The target is an ArsR family transcriptional regulator from Actinomycetes.

Target sequence: MGHRAEPEHTDPADVPIQTALAALADPVRLQLVRELASADDWERACGTFNVPVGKAGLSHHFAVLRTAGLLEQRDKGPKRVNRLRRPEFEARFPGLLSLVLRDA

Starting nanobody, numbered sequentially along its chain: EVQLVESGGGLVQPGGSLRLSCAASGRTSSLYFMGWFRQAPGQEREFVALILWKGSSTDYSDSAKGRFTISRDNAKNTVYLQMNSLKPEDTGVYFCAAVTLSPDAKFYWGQGTQVTVSS

Computed backbone of the complex, before any changes:
């Protein structure tokens, strides 16, 4: 009787700048970040995002964002809900997230 | 493939200025980020400045703010770093970096150019 495995997250303090830049340099992930930035924490469940990828592709993009310290996920019953780690990421990489969101 | 070639490094006295250039060639149509990093001996590469290739947005490290300016000339596929009020702690190898906007984004480095600030 397993639950689905908890998602692994990387502490933004441990994220190399190259990882952060590569995570933001993708059209799908930029869209996910934009949608998360315009929502309250934990408001958006997986599957509610307007992106042109299937379930497996979306899961991959979420993993990349978690590894880059941009995304936090947690399970709320049968749903997985999402938070943009904007305060933590901004503390680690001042100005970077704002730079990509400002030109969106 | 994107190739990056830096130039403009050298020896300068404290308070002096240098202008670094980085020319990109190859498949440059998908460039998204370009920027500058630096590395002193025994240290990790340190972020200095970043610019979006198709926009005016820039970002700087705390140590660079107010002294360094990143700019670009898309007609020449070149990014610049104007470094003013140089200090000994700015000494290091300066690397140009580029990241492409693609599903399999790639990170490209130049060979580096030495900047030495010494009296």
């Amino acid at each position: 009787m397993g639950h689905r495995a908890e998602p692994e997250h990387t502490d933004p303090a441990d994220v190399p700048i190259q990882t952060a830049l590569a995570a933001l340099a993708d059209p799908v992930r930029l869209q996910l970040v934009r949608e998360l930035a315009s929502a309250d924490d934990w408001e958006r469940a997986c599957g509610t995002f307007n992106v042109p990828v299937g379930k497996a592709g979306l899961s991959h993009h979420f993993a990349v964002l978690r590894t880059a310290g941009l995304l936090e996920q947690r399970d709320k019953g049968p749903k997985r809900v999402n938070r943009l780690r904007r305060p933590e990421f901004e503390a680690r990489f001042p100005g970077l997230l704002s730079l990509v969101l400002r030109d969106a | 493939e994107v190739q990056l070639v830096e130039s403009g490094g050298g020896l300068v006295q404290p308070g002096g200025s240098l202008r670094l250039s980085c020319a990109a060639s190859g498949r440059t149509s998908s460039l998204y980020f370009m920027g500058w990093f630096r590395q002193a001996p025994g240290q990790e590469r340190e972020f200095v400045a970043l610019i979006l290739w198709k926009g005016s947005s820039t970002d700087y490290s705390d140590s660079a703010k107010g002294r360094f300016t990143i700019s670009r000339d898309n007609a020449k596929n070149t990014v610049y770093l104007q470094m003013n009020s140089l200090k000994p702690e700015d000494t290091g190898v300066y690397f140009c970096a580029a990241v492409t906007l693609s599903p399999d984004a790639k990170f490209y480095w130049g060979q580096g150019t030495q900047v030495t600030v010494s009296s």

All structures and binding effects here are computed predictions, not experimental findings.

With L101→P, binding is predicted to weaken sharply. In the starting design, L101 in the binder's CDR3 loop rests against target A25, D26 and P27, while its neighbor S102 makes a backbone-to-backbone hydrogen bond with A25. The proline variant has no reliable bound pose. Proline restricts the backbone, so it may bend the loop away from that bond.

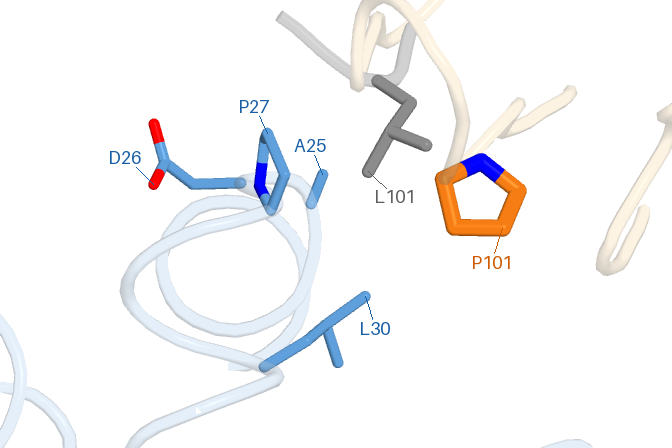
L101→P, with the old side chain in gray, the new one in orange, and target A25, D26, P27 and L30 in blue. The close-ups each come from a single predicted structure, whose polar contacts are dashed; the text follows the consensus of the predictions, so the two can differ.

Under the L50→M variant, interaction with the target is predicted to be disfavored. L50 in the binder's CDR2 packs against target L21, whereas methionine only grazes target L21 and L99. Both side chains are hydrophobic, which suggests that the branched shape of leucine fills this space better than a slender, flexible chain.

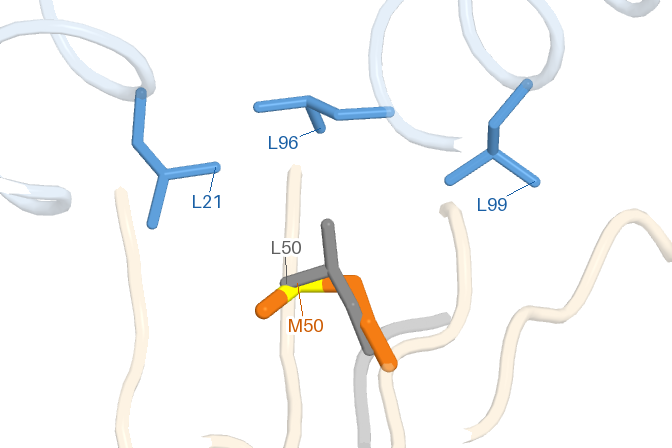
L50→M beside target L21, L96 and L99.

With Y32→L, the binder is expected to bind far less tightly. Y32 in its CDR1 lies against target A25 and L30, and with leucine there the complex cannot be modeled with confidence. A broad, flat ring probably covers this surface, or supports the loop, in a way leucine cannot.

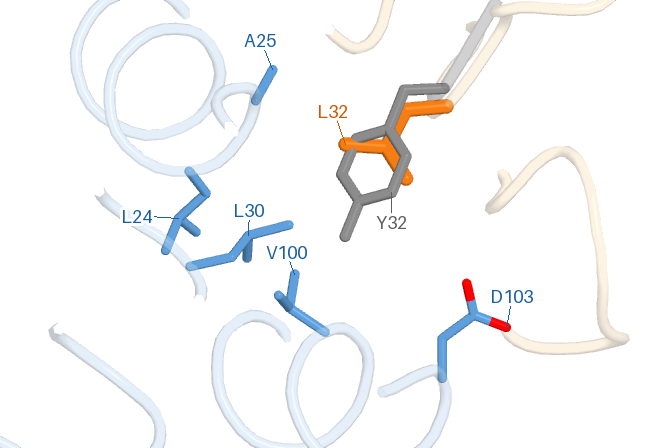
Y32→L among target L24, A25, L30, V100 and D103.

In the event of V99→P + P103→G, predicted affinity decreases. Both edits lie in CDR3. Binder position 99 trades target L21 for A22 and A25, and G103 makes a backbone hydrogen bond to target R29 where proline only brushed D26. Binder F47 gains target I17, but L101 loses target D26 and P27, and D59 loses target G95. The new contacts apparently do not repay the losses, though neither edit can be blamed alone.

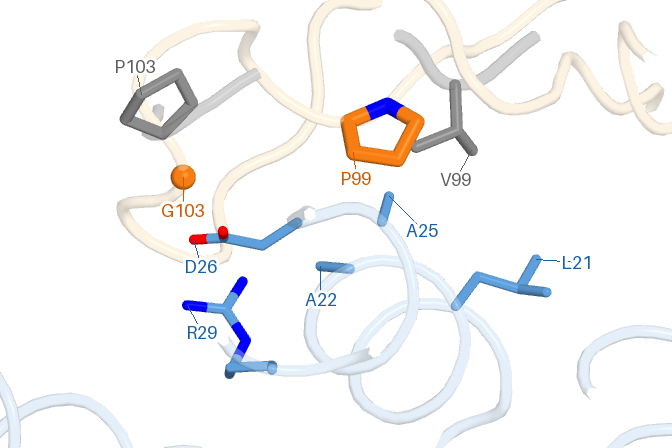
V99→P + P103→G with target L21, A22, A25, D26 and R29.

Applied to the best design so far, still the starting one, F33→M + D59→N is predicted to be roughly binding-neutral. F33 in CDR1 touches target L21, L24, A25, L96 and V100, of which methionine keeps only L21. In CDR2, N59 hydrogen-bonds to the target backbone at P94 instead of L96, keeps G95 and adds L99. Binder S102 gains hydrogen bonds to target A25 and D26, while L50 loses target L21 and L101 loses target D26. Gains and losses may cancel, and the edits are not kept.

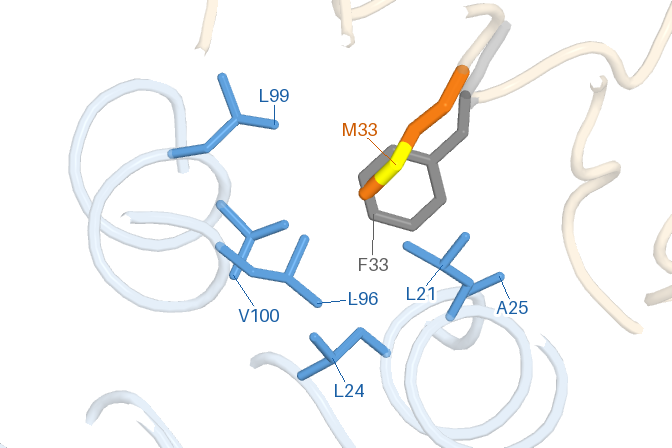
F33→M facing target L21, L24, A25, L96, L99 and V100.

With F33→V, modeled binding weakens greatly. No dependable pose remains once the binder's ring is replaced. Valine is short and branches next to the backbone, so it may fail to reach the hydrophobic surface around target L21, which both phenylalanine and methionine touch.

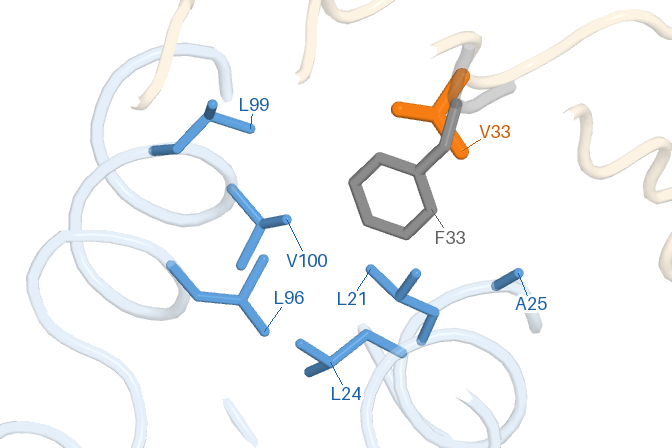
F33→V laid onto the earlier design's pose, near target L21, L24, A25, L96 and V100.

Under the V99→L variant, interaction is predicted to be strongly disfavored. Binder V99 sits against target L21, and the leucine variant cannot be placed on the target with confidence. Leucine adds just one carbon and moves the branch point outward, so the base of CDR3 may have little room for a different shape.

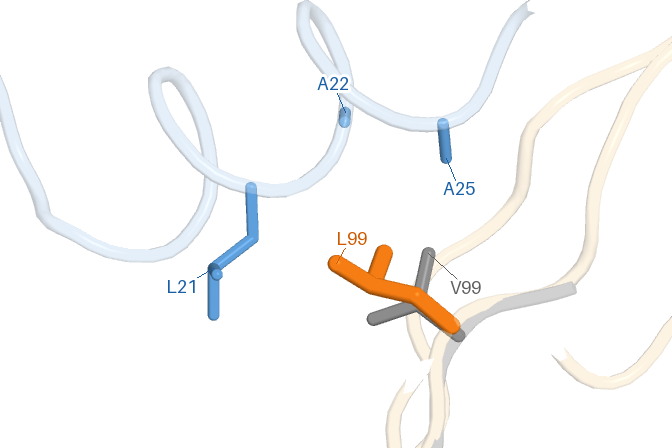
V99→L next to target L21, A22 and A25.

With Y32→I, the binder is expected to hold the target much less tightly. The tyrosine that covers target A25 and L30 is gone, and no convincing pose emerges. Isoleucine fares as leucine does, strengthening the inference that this CDR1 position needs an aromatic ring and that hydrophobicity alone is insufficient.

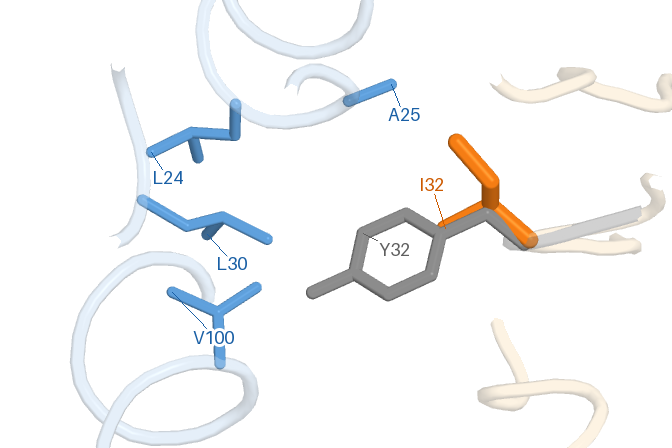
Y32→I laid onto the earlier design's pose, with target L24, A25, L30 and V100.

With L52→Q, computed affinity for the target falls steeply. L52 in CDR2 leans on target L99 and D103, and the glutamine variant has no trustworthy pose. Burying an amide costs its hydrogen bonds to water, and the nonpolar side chain of target L99 offers none in return, which may explain the loss.

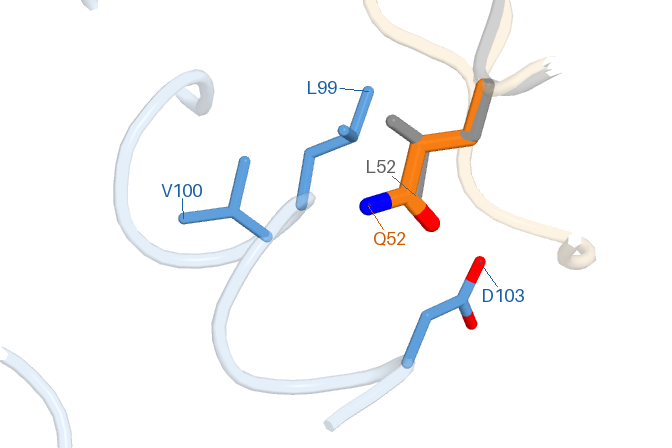
L52→Q laid onto the earlier design's pose, beside target L99, V100 and D103.

Applied to the best design so far, G55→N + S57→K + L101→W + F107→Q heavily disfavors predicted binding. Binder G55 only skims target D103, but the others have substantial roles: S57 touches target L99 and hydrogen-bonds to R102 and D103, L101 covers target A25 through P27, and F107 lies on target Q18 and L21. Crowding by lysine or tryptophan and loss of the F107 ring are all plausible causes, which the uncertain pose cannot separate.

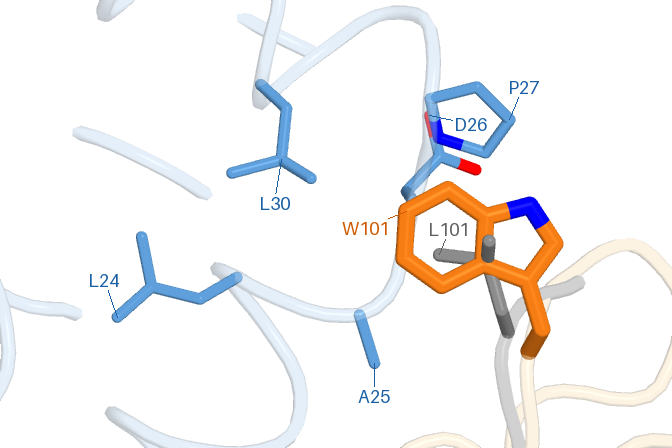
L101→W near target L24, A25, D26, P27 and L30.

With D59→Y, predicted binding improves. The binder's aspartate touches target G95 and hydrogen-bonds to the backbone of L96. Tyrosine spreads across target I17, P94, G95 and L96, and bonds to the backbone of P94. In the binder's framework, F37 gains target Q18 and F47 gains I17, although F33 in CDR1 loses target L24 and L96. A large, uncharged side chain seems to suit this mostly nonpolar patch better than a short, charged one. This variant becomes the best design so far.

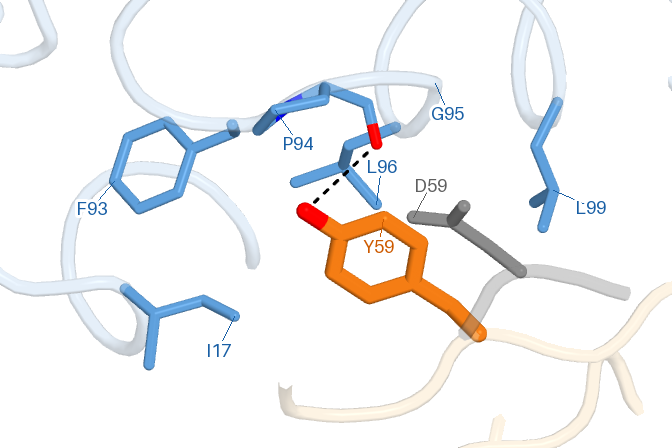
D59→Y against target I17, F93, P94, G95, L96 and L99.

Under the L52→F + Y59→F variant, modeled interaction is strongly disfavored. Binder F52 keeps target L99 but exchanges D103 for V100. Binder F59, lacking the hydroxyl, touches target I17, L96 and L99 but loses P94, G95 and the hydrogen bond. Either that loss or the extra bulk at position 52 could unsettle CDR2, and the paired edits leave the cause open.

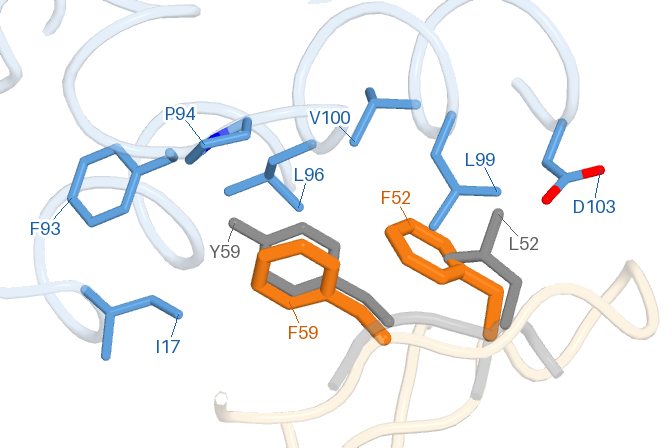
L52→F + Y59→F with target I17, P94, L96, L99, V100 and D103.

With Y32→F + Y59→D, the binder is expected to bind less tightly. F32 preserves the contacts with target A25 and L30. D59 keeps only target G95, giving up I17, L96 and the bond to P94. Binder F37 also loses target Q18, while F33 regains target L24 and S57 adds a backbone hydrogen bond to target D103. The return to aspartate is the likelier cause, since it undoes an edit that helps on its own.

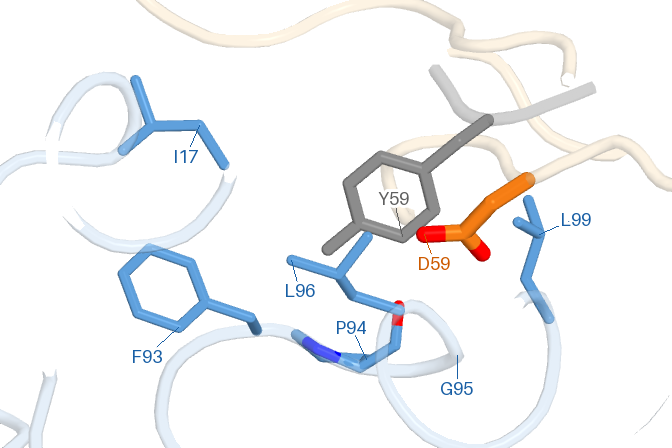
Y59→D beside target I17, P94, G95 and L96.

In the event of Y59→M, predicted affinity stays about where it is. Methionine nestles against target F93 and L96 with no hydrogen bond to P94. Binder F33 recovers target L24 and L96, and F37 loses target Q18. The hydrogen bond therefore looks dispensable when other nonpolar packing takes its place. The best design so far retains Y59.

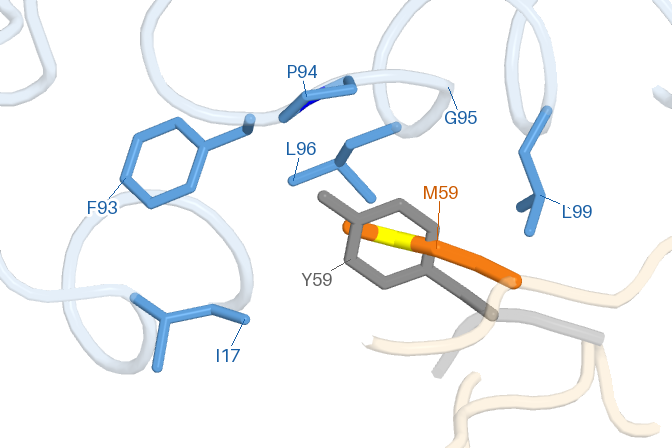
Y59→M among target I17, F93, P94, G95 and L96.

Applied to the best design so far, L52→Y + T58→P + Y59→R + L101→S is predicted to disfavor binding severely. The variant, which has no reliable pose, replaces the binder's leucines on target L99 and D103 and on A25 through P27. It also puts a charge where Y59 meets target I17 and L96, and a proline where T58 lightly touches target L99. Poorer nonpolar packing or a distorted CDR2 strand could each contribute.

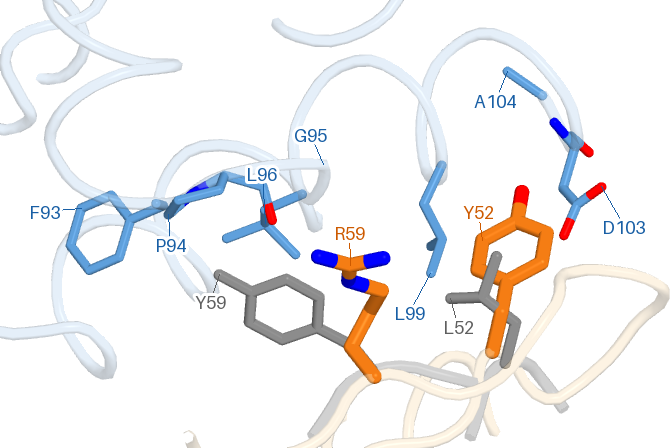
L52→Y + Y59→R laid onto the earlier design's pose, with target P94, G95, L96, L99 and D103.

With Y32→L + F33→L + Y59→D + L101→P, computed binding weakens drastically. CDR1 loses the rings that meet target L21, A25 and L30, CDR2 loses the tyrosine by target P94, and CDR3 gains a proline where leucine met target A25 through P27. No credible pose results. Each edit except F33→L is already unfavorable in isolation, so this says little about leucine at position 33.

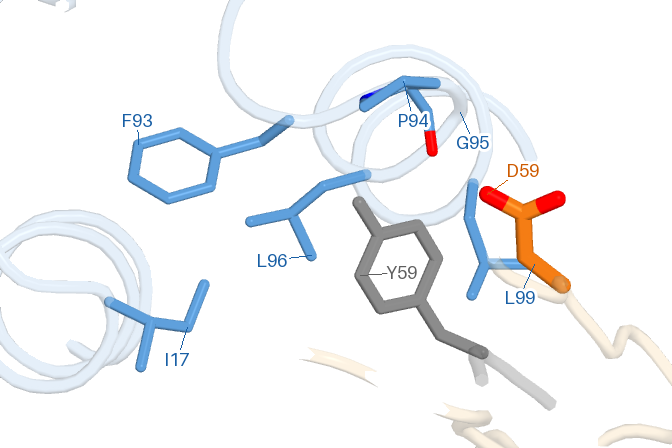
Y59→D near target I17, F93, P94, G95, L96 and L99.

Under the L50→R + L101→G + P103→N + D104→T variant, interaction is expected to be heavily disfavored. Binder P103 and D104 make only glancing contacts around target D26, whereas L50 rests on target L21 and L101 on A25 through P27. The variant's placement is too uncertain to read new contacts. Arginine may bury a charge against L21, and adding glycine while removing proline may loosen CDR3.

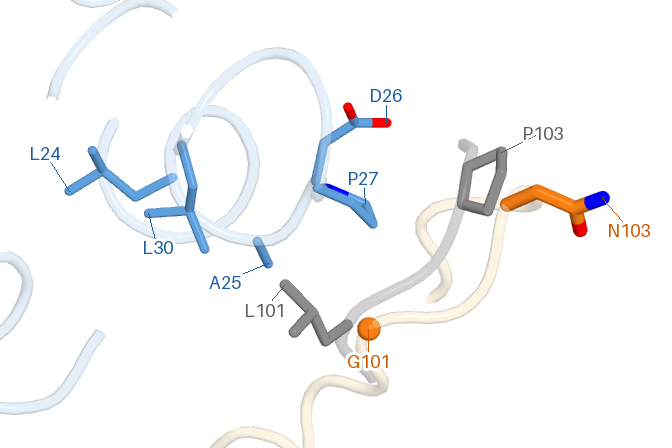
L101→G + P103→N laid onto the earlier design's pose, by target A25, D26, P27 and L30.

With Y32→F + A105→G, the binder is expected to bind more tightly. F32 keeps a ring on target A25 and L30 and also reaches A104. G105 in CDR3 stays at the fringe, brushing target D26 and R29 as well as A22 and A25. Its neighbor D104 now forms a salt bridge with target R29 and a backbone hydrogen bond to D26, at the price of bringing two negative charges close. Glycine may let the loop settle nearer the target, but neither edit is tested alone. Both are carried forward.

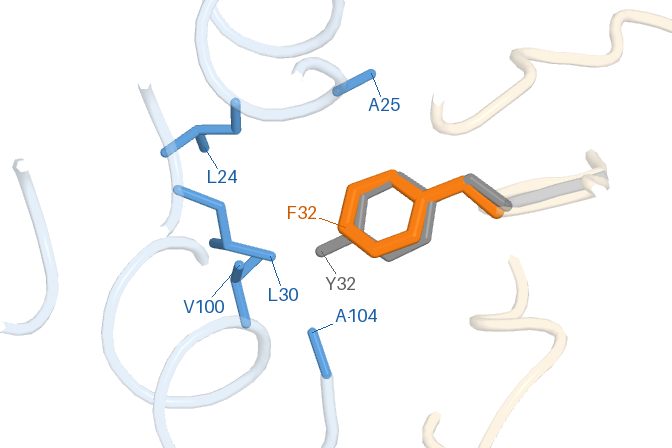
Y32→F with target L24, A25, L30, V100 and A104.

In the event of G55→R + T100→V + L101→R + S102→G, predicted affinity increases. R55 in CDR2 lies against target D103, where glycine had no steady contact; the opposite charges may help, although no salt bridge is modeled. In CDR3, V100 grazes target A25 as threonine did, R101 gives up leucine's packing for faint contact with target A25, L30 and A104, and G102 preserves the backbone bond to A25. Binder F32, L52 and Y59 gain target L24, V100 and L99, respectively, while F33 loses target V100. Binder D104 sheds both its bond to target D26 and the close approach of like charges. No single edit can take the credit, and all are kept.

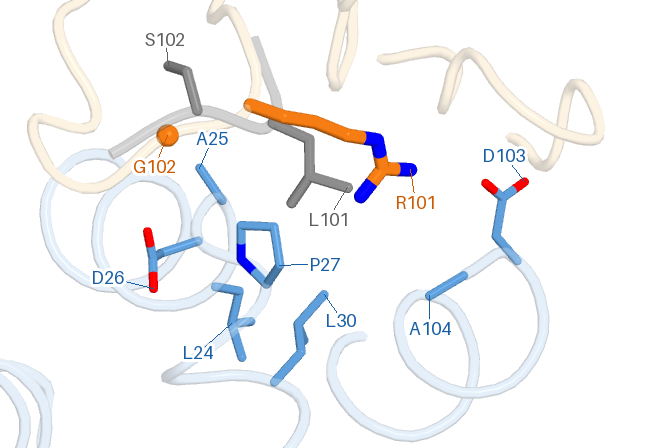
L101→R + S102→G beside target A25, D26, P27, L30 and A104.

The overall best design carries Y32→F + G55→R + D59→Y + T100→V + L101→R + S102→G + A105→G. It is predicted to bind far better than the starting nanobody, and its interface is modeled with confidence.

Final sequence: EVQLVESGGGLVQPGGSLRLSCAASGRTSSLFFMGWFRQAPGQEREFVALILWKRSSTYYSDSAKGRFTISRDNAKNTVYLQMNSLKPEDTGVYFCAAVVRGPDGKFYWGQGTQVTVSS

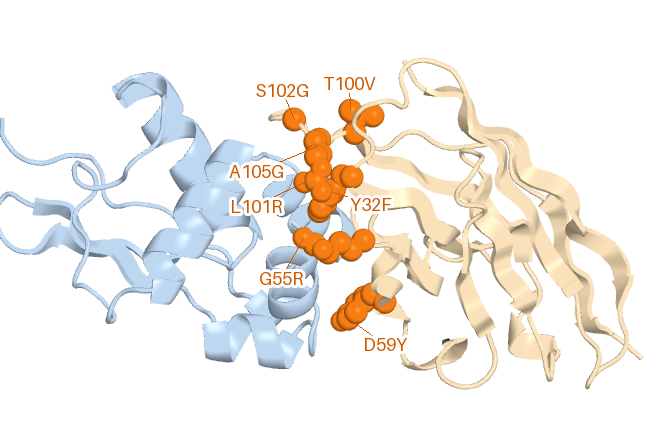
The final complex, with the target in pale blue, the binder in pale orange, and side chains that differ from the start as orange spheres.

The predictions favor a binder that covers the target's nonpolar helical surfaces, around I17, L21 and A25 and around L96, L99 and V100, with closely fitted side chains. In CDR1, that means an aromatic ring at position 32 and enough reach at 33 to meet target L21, as phenylalanine has. In CDR2, it means leucines at 50 and 52 and a large, uncharged residue at 59, where tyrosine and methionine do about equally well. Binder F37, F47 and F107 complete the packing around target I17, Q18 and L21, and S57 hydrogen-bonds to target D103, though none of these is tested alone.

CDR3 also contributes through its backbone, with binder G102 bonding to target A25 and P103 to target R29. Glycines at 102 and 105 and arginines at 55 and 101 are favored in the combinations tried. The predictions argue against proline at binder position 101, leucine or isoleucine at 32, valine at 33, methionine at 50, glutamine at 52 and leucine at 99. Most of those edits exchange one hydrophobic residue for another, so this target appears to want a precise shape as well as nonpolar chemistry.